Side-chain replacements in an antibody Fv against HesB

A phenylalanine on a strand of HesB, an Fe-S cluster assembly protein from Actinomycetes, lay where the second and third heavy-chain loops of an antibody Fv met the target. Around it were other nonpolar side chains, accessible backbone groups and aspartates in loops. All structures and outcomes described here were computed, and none was measured.

Target sequence: MLDITHAASAVIAGLAGDADGDDGGLRIGWSERDGVRAITLAVPARPAAHDEVLLAPSGGRVFVAPDAARHLRGKLLDVRMDVDGQFRFAINHRL

Starting Fv: VH: QVQLVQSGAEVKKPGASVKVSCKAFGYNFTSYIIHWVRQAPGQGLEWVGWINTFLGVTKYAQKFQGRVTMTRDTSISTAYMELSRLRSDDTAVYYCARIRALIPHLKMDVWGQGTMVTVSS VL: DIQMTQSPSSVSASVGDRVTIACRASQDISNKLNWYQQRPGKAPQLLIYAASTLQSGVPSRFSGSGSGTDFTLTINSLQPEDFATYYCQQTYRLPYTFGGGTKLEIK

Computed backbone of the complex, before any changes:
């Protein structure tokens, strides 16, 4: 299934649990445009109908669209910080 | 209620240091980057730097590099800015402000009340 | 660094007037521009972000427009509480620079 790094889990937990009391998290979707197929990431995001809800190890929520789930085998959800201090998530191959 | 509350006014002599605190209320402290901005009397706004409160990573404007240190204590939801080797042109009101630690839009939606730092011989 | 130039530096107006404040960036910043209001002795307050999006709780008489390098803040039907200094800020690239400010004074 999808693996989630400790860093990504911690960041999702920290950001999805903001003071608004929102049930937000990170959503993984699937996009198909002009023959280009890609996994999409939205954060913060709310779950859509029929999403699978994954609880990351640190309590963060990950929402997986039904058409994205088959593309997540052998994948790793990770996070890095950009030059502006903002967090950016990525899905990579598991090593 | 979401707010940032800063420490009180300071009067310092040239060559001293000052440490300003900024305490967060009503929101998840580590979900926001704390930026520091100053305003000299009668002047505009000048960006000093930021601290990512989750990781403790910092970035400073070039003119303050080597004189400013930004820290935080997540257990009390407080950010700090320390400015050393003060000179008279450091006299300003120092503000903290938050920016959410996620793309796509960067906005300073909540500001502290400001801390007046006066440097006089 | 990206320079932000505001004009005019000050403007005198009466309650009920329409005022327009300009902000120009030294390079294309897309829509990454914010507007702040600062009343005397107070911290700045966010009015508009992403060039044209009104912050929650801000009166609808404020509006923003523009993209690329040229941006405008418009205040329709000025109220007594609108007499303040207004700053633009680019959020395209560090350091997030501010304009020099526009002081709006009562006539």
């Amino acid at each position: 299934m999808l693996d989630i790094t400790h860093a990504a889990s911690a960041v999702i937990a920290g950001l999805a649990g903001d003071a608004d009391g929102d049930d937000g998290g990170l959503r993984i979707g699937w996009s198909e445009r002009d023959g280009v197929r890609a996994i999409t990431l939205a954060v913060p995001a709310r779950p859509a109908a029929h999403d699978e809800v994954l609880l990351a190890p640190s309590g963060g929520r990950v929402f997986v669209a039904p058409d994205a789930a088959r593309h997540l085998r052998g994948k790793l959800l990770d996070v890095r910080m950009d030059v502006d201090g903002q967090f950016r998530f990525a899905i990579n191959h598991r090593l | 209620q979401v707010q940032l509350v800063q420490s009180g006014a300071e009067v310092k002599k040239p060559g001293a240091s000052v440490k300003v605190s900024c305490k967060a209320f009503g929101y998840n402290f580590t979900s926001y980057i704390i930026h520091w901005v100053r305003q000299a009397p009668g002047q505009g706004l000048e960006w000093v730097g930021w601290i990512n409160t989750f990781l403790g990573v910092t970035k400073y404007a070039q003119k303050f590099q080597g004189r400013v240190t930004m820290t935080r204590d997540t257990s009390i939801s407080t950010a700090y800015m320390e400015l050393s080797r003060l000179r008279s042109d450091d006299t300003a009101v120092y503000y903290c402000a938050r920016i959410r630690a996620l793309i796509p839009h960067l906005k300073m939606d909540v500001w502290g009340q400001g801390t007046m730092v006066t440097v006089s011989s | 660094d990206i320079q932000m130039t505001q004009s005019p530096s000050s403007v005198s107006a009466s309650v009920g007037d329409r005022v327009t404040i300009a902000c120009r960036a030294s390079q294309d910043i897309s829509n990454k521009l914010n507007w702040y209001q600062q009343r005397p002795g107070k911290a700045p307050q966010l009015l508009i972000y992403a060039a044209s999006t009104l912050q929650s709780g801000v009166p609808s008489r404020f509006s923003g427009s523009g993209s690329g390098t040229d941006f405008t803040l418009t205040i329709n039907s000025l109220q007594p509480e609108d007499f303040a200094t207004y700053y633009c800020q680019q959020t395209y690239r560090l350091p997030y620079t501010f304009g020099g400010g526009t002081k709006l004074e009562i006539k």

Numbering is sequential along each chain and follows no antibody scheme. Binder residues are marked heavy or light. Each design was made from the best one so far, called the template, and compared with it.

Design 1. Heavy N28L, in CDR-H1, replaced an asparagine that hydrogen-bonded to the backbone of target G14. Predicted affinity was essentially unchanged, and the template was kept. The leucine lay against target D18 instead, suggesting that the hydrogen bond was dispensable or that the new contact made up for it.

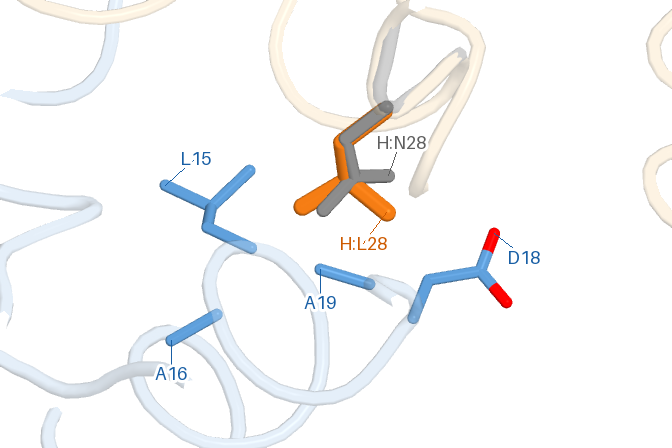
Heavy N28L, with the old binder laid onto the new pose, showing the old side chain in gray, the new in orange and target L15, A16, D18 and A19 in blue. Throughout, dashed lines are the polar contacts of just the one model drawn; only those that persist from model to model count as bonds in the text.

Design 2. Heavy W50R put arginine in place of a CDR-H2 tryptophan that rested against target D84 and G85. The design ranked worse and was set aside. It could not be placed reliably on the target, so any explanation is tentative, but a positive charge near the aspartate apparently did not substitute for the broad ring.

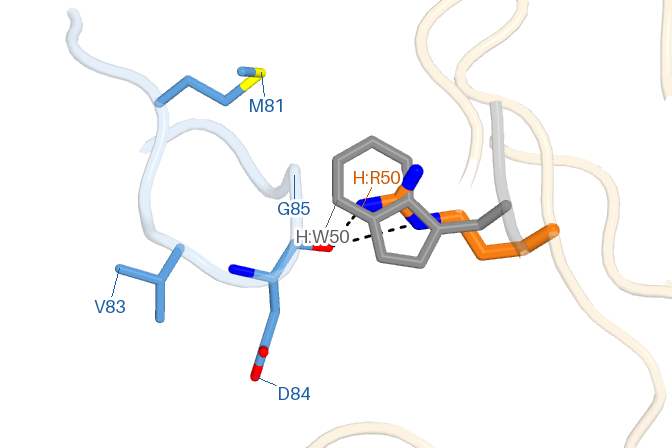
Heavy W50R beside target M81, V83, D84 and G85.

Design 3. Heavy V57Y enlarged a CDR-H2 valine that touched target M81. Predicted affinity fell, so the valine stayed. The new contacts were uncertain, though tyrosine may have been too bulky for the space beside the methionine.

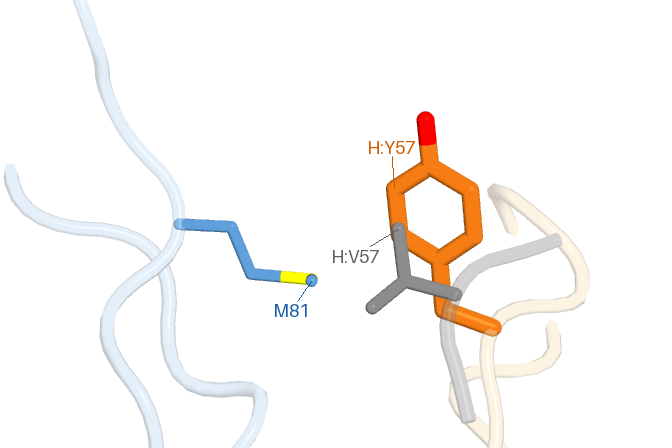
Heavy V57Y with target M81.

Design 4. Heavy N28T exchanged the asparagine bonded to the target G14 backbone for another small polar residue. The replacement was predicted to be tolerated, without a gain, and was not retained. Threonine touched target G17 and hydrogen-bonded to the backbone of G17 and D18. Elsewhere, light Y96 met target D84 and heavy L55 left target M81. Heavy position 28 seemed to accept quite different chemistries.

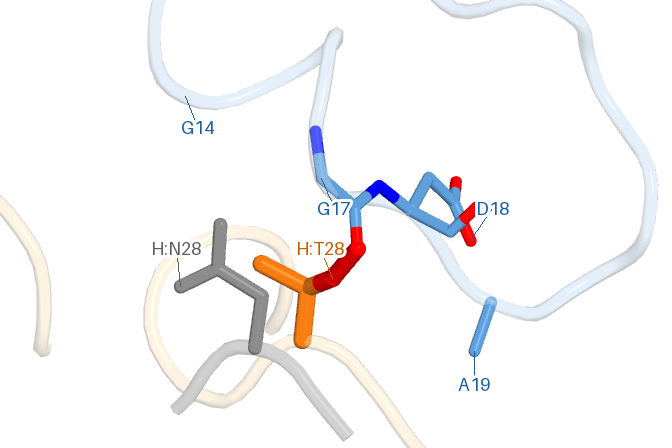
Heavy N28T near target G14, G17, D18 and A19.

Design 5. Heavy L102F altered a CDR-H3 leucine that sat among target L15, V43, F87 and F89, with its backbone hydrogen-bonded to Q86. The design ranked about level with the template, which was kept. Phenylalanine preserved that bond and the contacts with target L15 and V43, but traded F87 and F89 for P44. Light Y96 gained target D84, while heavy I103 lost target Q86. The larger ring appeared to redistribute contacts without improving the fit.

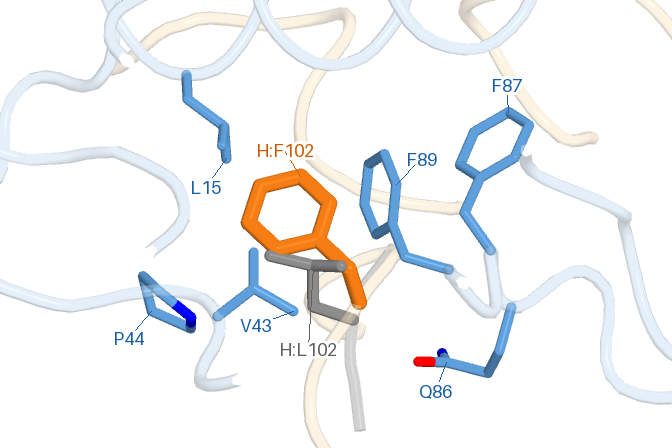
Heavy L102F among target L15, V43, P44, Q86, F87 and F89.

Design 6. Heavy I99H introduced histidine at a CDR-H3 position that only grazed target Q86. This design was expected to be a weaker binder and was dropped. Its placement was uncertain, and so marginal an original contact does not explain the loss. The isoleucine may have helped support the loop.

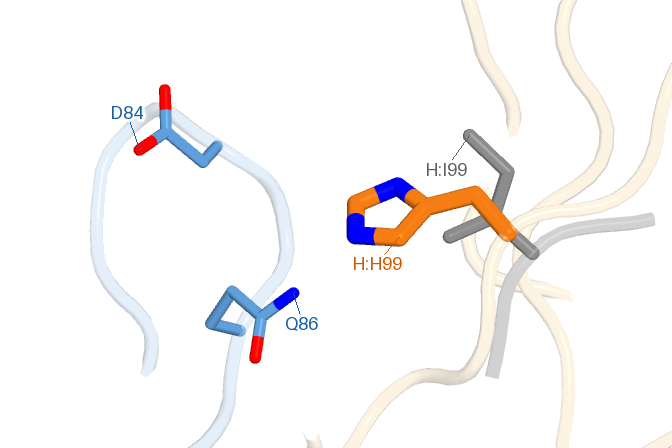
Heavy I99H with target D84 and Q86.

Design 7. Heavy A101W replaced a CDR-H3 alanine that touched target F87 and shared a backbone-to-backbone hydrogen bond with it. Predicted affinity fell sharply, and alanine was retained. No dependable arrangement of the complex emerged. Main chains that approached so closely probably left too little room for tryptophan.

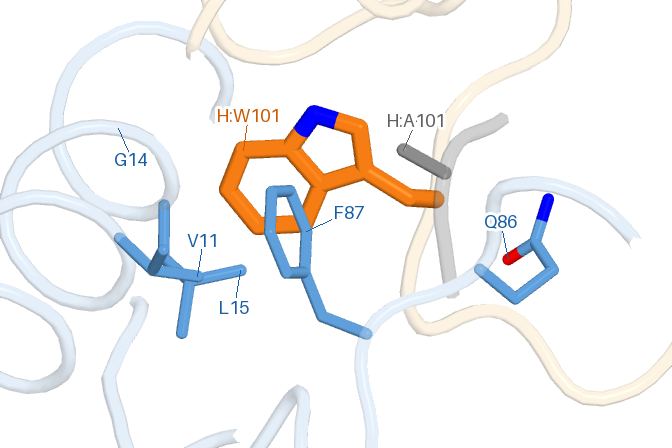
Heavy A101W near target V11, G14, L15, Q86 and F87.

Design 8. Heavy R100E reversed the charge of a CDR-H3 arginine that formed a salt bridge with target D18 and, through its backbone, a hydrogen bond to Q86. The replacement was predicted to be damaging and was not adopted. The new contacts could not be assigned with confidence, but a likely cause was that attraction to the aspartate had become repulsion.

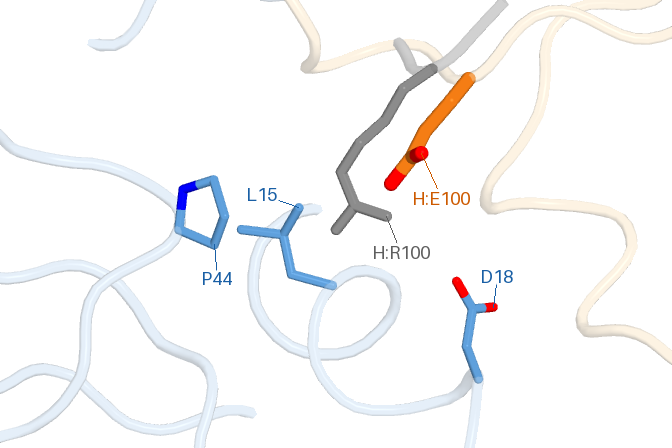
Heavy R100E with target L15, D18 and P44.

Design 9. Heavy L102V shortened the leucine lying among target L15, V43, F87 and F89. Predicted affinity rose, and this design became the template. Valine still touched target V43, F87 and F89, although this model lacked the L15 contact and the backbone bond to Q86. A compact, beta-branched side chain may have fitted the nonpolar patch more easily or steadied the loop.

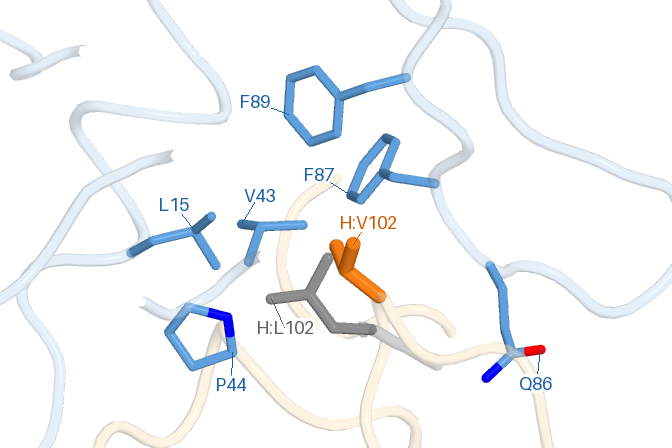
Heavy L102V among target L15, V43, P44, Q86, F87 and F89.

Design 10. Heavy W50R, now on the template carrying heavy V102, removed the ring that covered target D84 and G85. The design ranked worse, leaving tryptophan in place. Arginine hydrogen-bonded to the backbone of target D84 without forming a salt bridge. Hydrogen bonds appeared elsewhere, but heavy I33, N52 and V57 lost their respective contacts with target G85, F87 and M81. The added polar bonds apparently did not repay the lost packing.

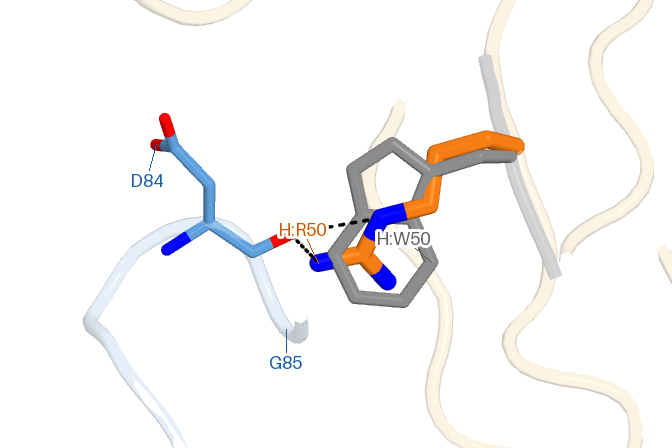
Heavy W50R beside target D84 and G85, with the old binder laid onto the new pose.

Design 11. Heavy N52L removed the amide of a CDR-H2 asparagine that touched target M81 and F87 and hydrogen-bonded to the G85 backbone. The result was expected to be a much weaker binder and was discarded. Its position on the target remained unresolved. Leucine is similar in size but its side chain cannot hydrogen-bond, which pointed to the amide as an anchor.

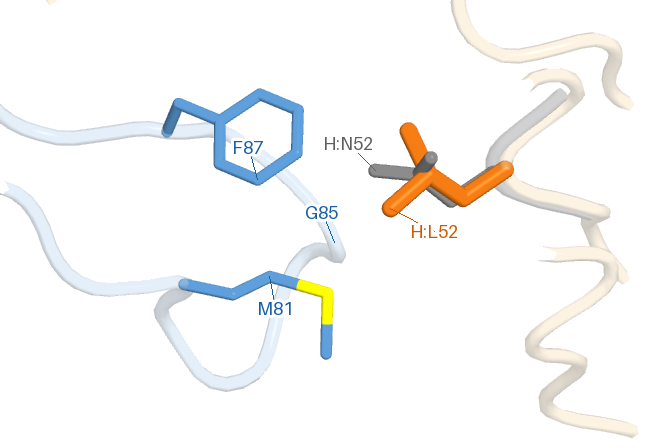
Heavy N52L, laid onto the earlier design's pose, with target M81, G85 and F87.

Design 12. Heavy A101Q lengthened the alanine whose backbone paired with that of target F87. Predicted affinity fell, and the template stood. Glutamine kept the hydrogen bond and also lay against F87, so the contacts alone did not explain the decline. Together with the tryptophan result, it suggested that bulk here carried a cost.

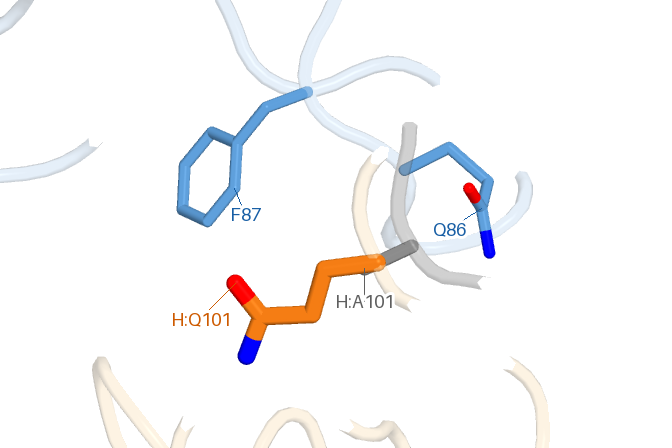
Heavy A101Q beside target Q86 and F87.

Design 13. Heavy W50L substituted a smaller nonpolar residue for the tryptophan over target D84 and G85. This was predicted to be damaging and was not carried forward. Leucine scarcely reached target D84 and no longer met G85, although light L94 gained a contact with D84. Nonpolar character alone seemed insufficient, perhaps because a flat ring better covers the backbone at a glycine.

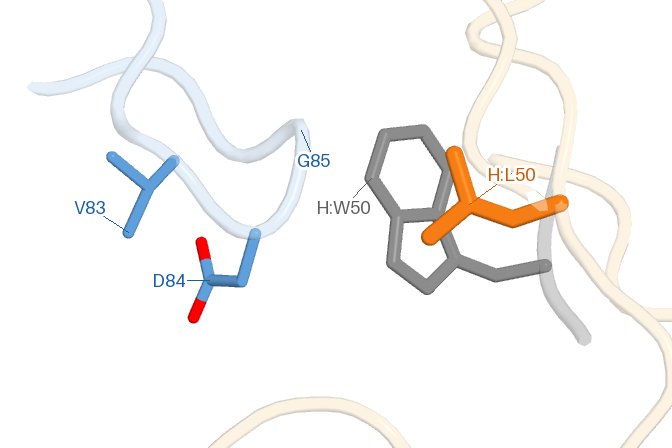
Heavy W50L with target V83, D84 and G85.

Design 14. Heavy T30H changed a CDR-H1 threonine that brushed target G14. Predicted affinity held steady, and the threonine was kept. Histidine made no lasting contact with the target, while neighboring heavy S31 gained a hydrogen bond to target D18. The position appeared to be peripheral.

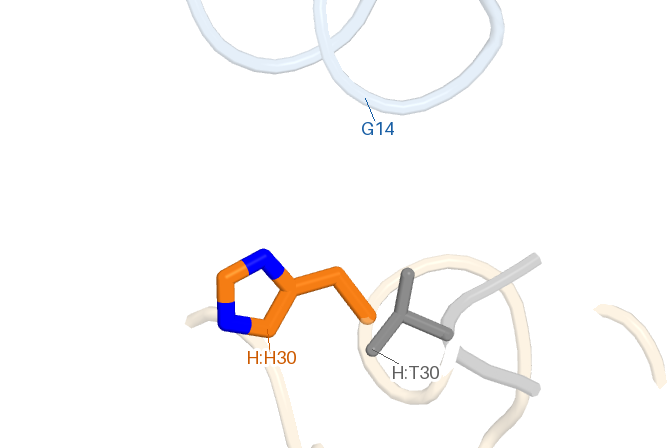
Heavy T30H near target G14.

Design 15. Heavy F54L replaced a CDR-H2 phenylalanine that lay against target V11 and F87. The design ranked better and became the template. Leucine kept only the F87 contact, while heavy S31 hydrogen-bonded to the backbone of target G14 and heavy I103 paired its backbone with that of target F87. Less bulk beside the target helix may have let the surrounding loops settle more favorably.

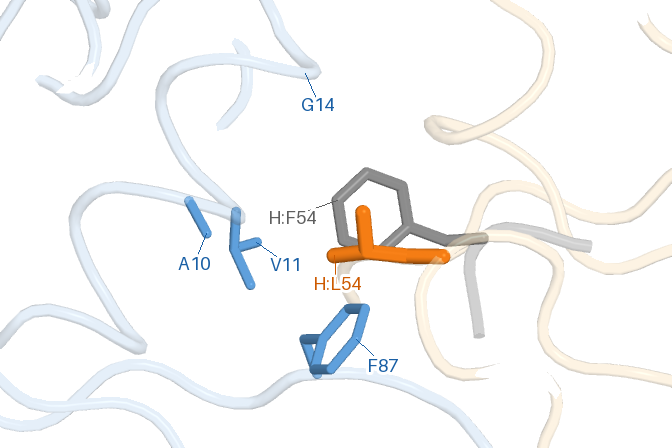
Heavy F54L among target A10, V11, G14 and F87.

Design 16. Heavy L54Y put an aromatic ring where leucine touched target F87. A weaker binder was predicted, so leucine remained. Tyrosine reached target A10 as well as F87, and heavy L55 gained target M81. However, heavy I103 lost its backbone bond to target F87, and light Y96 lost target D84. With both aromatic residues ranking below leucine, the position seemed to prefer a smaller aliphatic group.

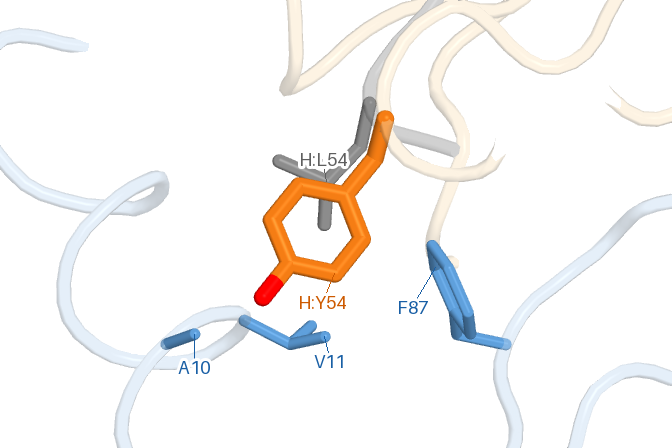
Heavy L54Y with target A10, V11 and F87.

Design 17. Heavy I103T placed a smaller, polar residue at a CDR-H3 position that contacted target Q86 and R88 and bonded backbone to backbone with F87. The replacement was predicted to be advantageous and entered the template. Threonine only skimmed target P44 and Q86, and the backbone bond was gone. Heavy W50 and L55 gained target M81 and heavy V102 gained target F87, while light Y96 ceased to rest against target D84. The benefit may therefore have come indirectly, through closer packing by other residues.

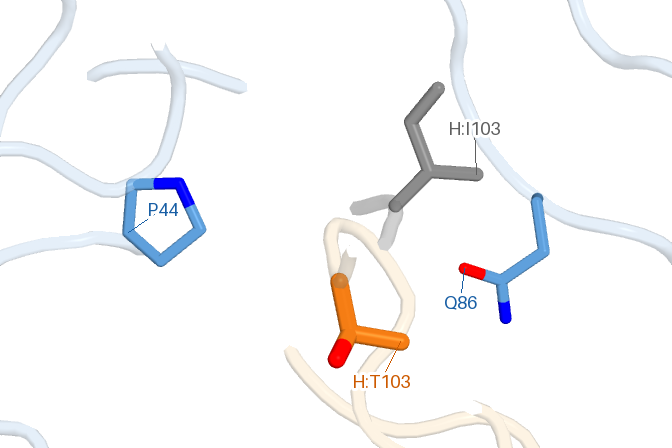
Heavy I103T near target P44 and Q86, with the old binder laid onto the new pose.

Design 18. Heavy R100E replaced an arginine that by now touched target D18 and P44, formed a salt bridge with D18 and hydrogen-bonded to the L15 backbone. Predicted affinity fell, and arginine was retained. Glutamate preserved only the bond from its own backbone to target Q86. Contacts shifted elsewhere too, with heavy N28 and T30 gaining hydrogen bonds while heavy W50 lost target M81 and heavy V102 lost target L15. As in design 8, the loss of a complementary charge was the likely cause.

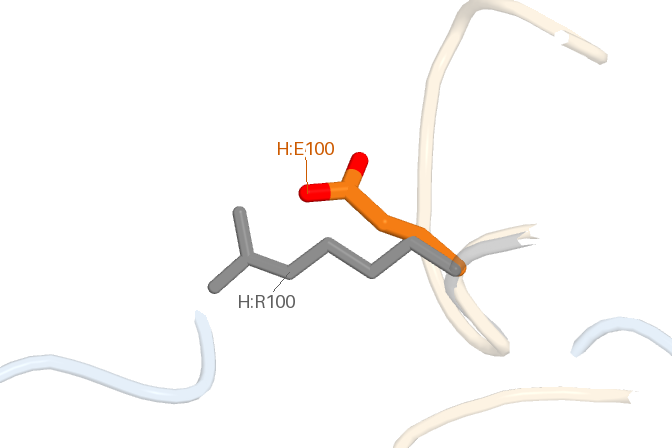
Heavy R100E, with the old binder laid onto the new pose.

The best design overall was design 17, carrying heavy F54L+L102V+I103T and an unchanged light chain. It ranked far better than the starting Fv, and its interface was predicted with moderate confidence.

Final Fv: VH: QVQLVQSGAEVKKPGASVKVSCKAFGYNFTSYIIHWVRQAPGQGLEWVGWINTLLGVTKYAQKFQGRVTMTRDTSISTAYMELSRLRSDDTAVYYCARIRAVTPHLKMDVWGQGTMVTVSS VL: DIQMTQSPSSVSASVGDRVTIACRASQDISNKLNWYQQRPGKAPQLLIYAASTLQSGVPSRFSGSGSGTDFTLTINSLQPEDFATYYCQQTYRLPYTFGGGTKLEIK

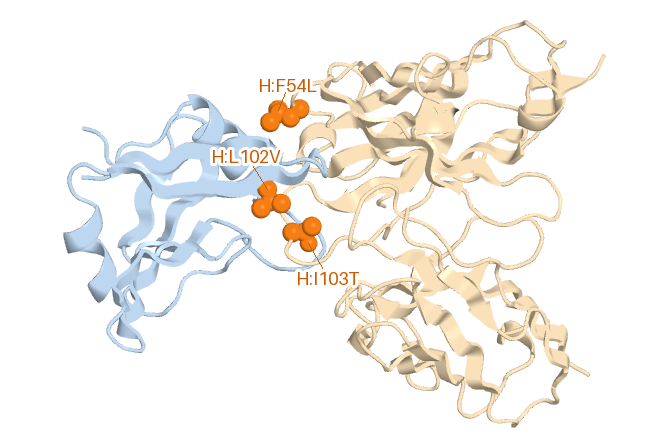
The whole final complex, with the target in pale blue, the binder in pale orange and the side chains that differ from the start as orange spheres.

Against this target, the predictions favored an interface carried by CDR-H2 and CDR-H3. In CDR-H2 they favored a broad ring at heavy 50 over target D84 and G85, an amide at heavy 52 for the G85 backbone, and modest aliphatic residues at heavy 54 and 57 against target F87 and M81. In CDR-H3 they favored arginine at heavy 100 opposite target D18, alanine at heavy 101 where the backbones paired, and a compact valine at heavy 102 among target L15, V43, F87 and F89. Threonine was preferred to isoleucine at heavy 103, and isoleucine to histidine at heavy 99, while the replacements tried at heavy 28 and 30 made little difference.

The changes to avoid, by the same predictions, were bulk at heavy 101 and loss of the amide at heavy 52 above all, followed by an acid at heavy 100, removal of the ring at heavy 50 and aromatic residues at heavy 54 or 57. Around target F87, the favored binder combined compact side chains with well-placed hydrogen bonds to the target backbone.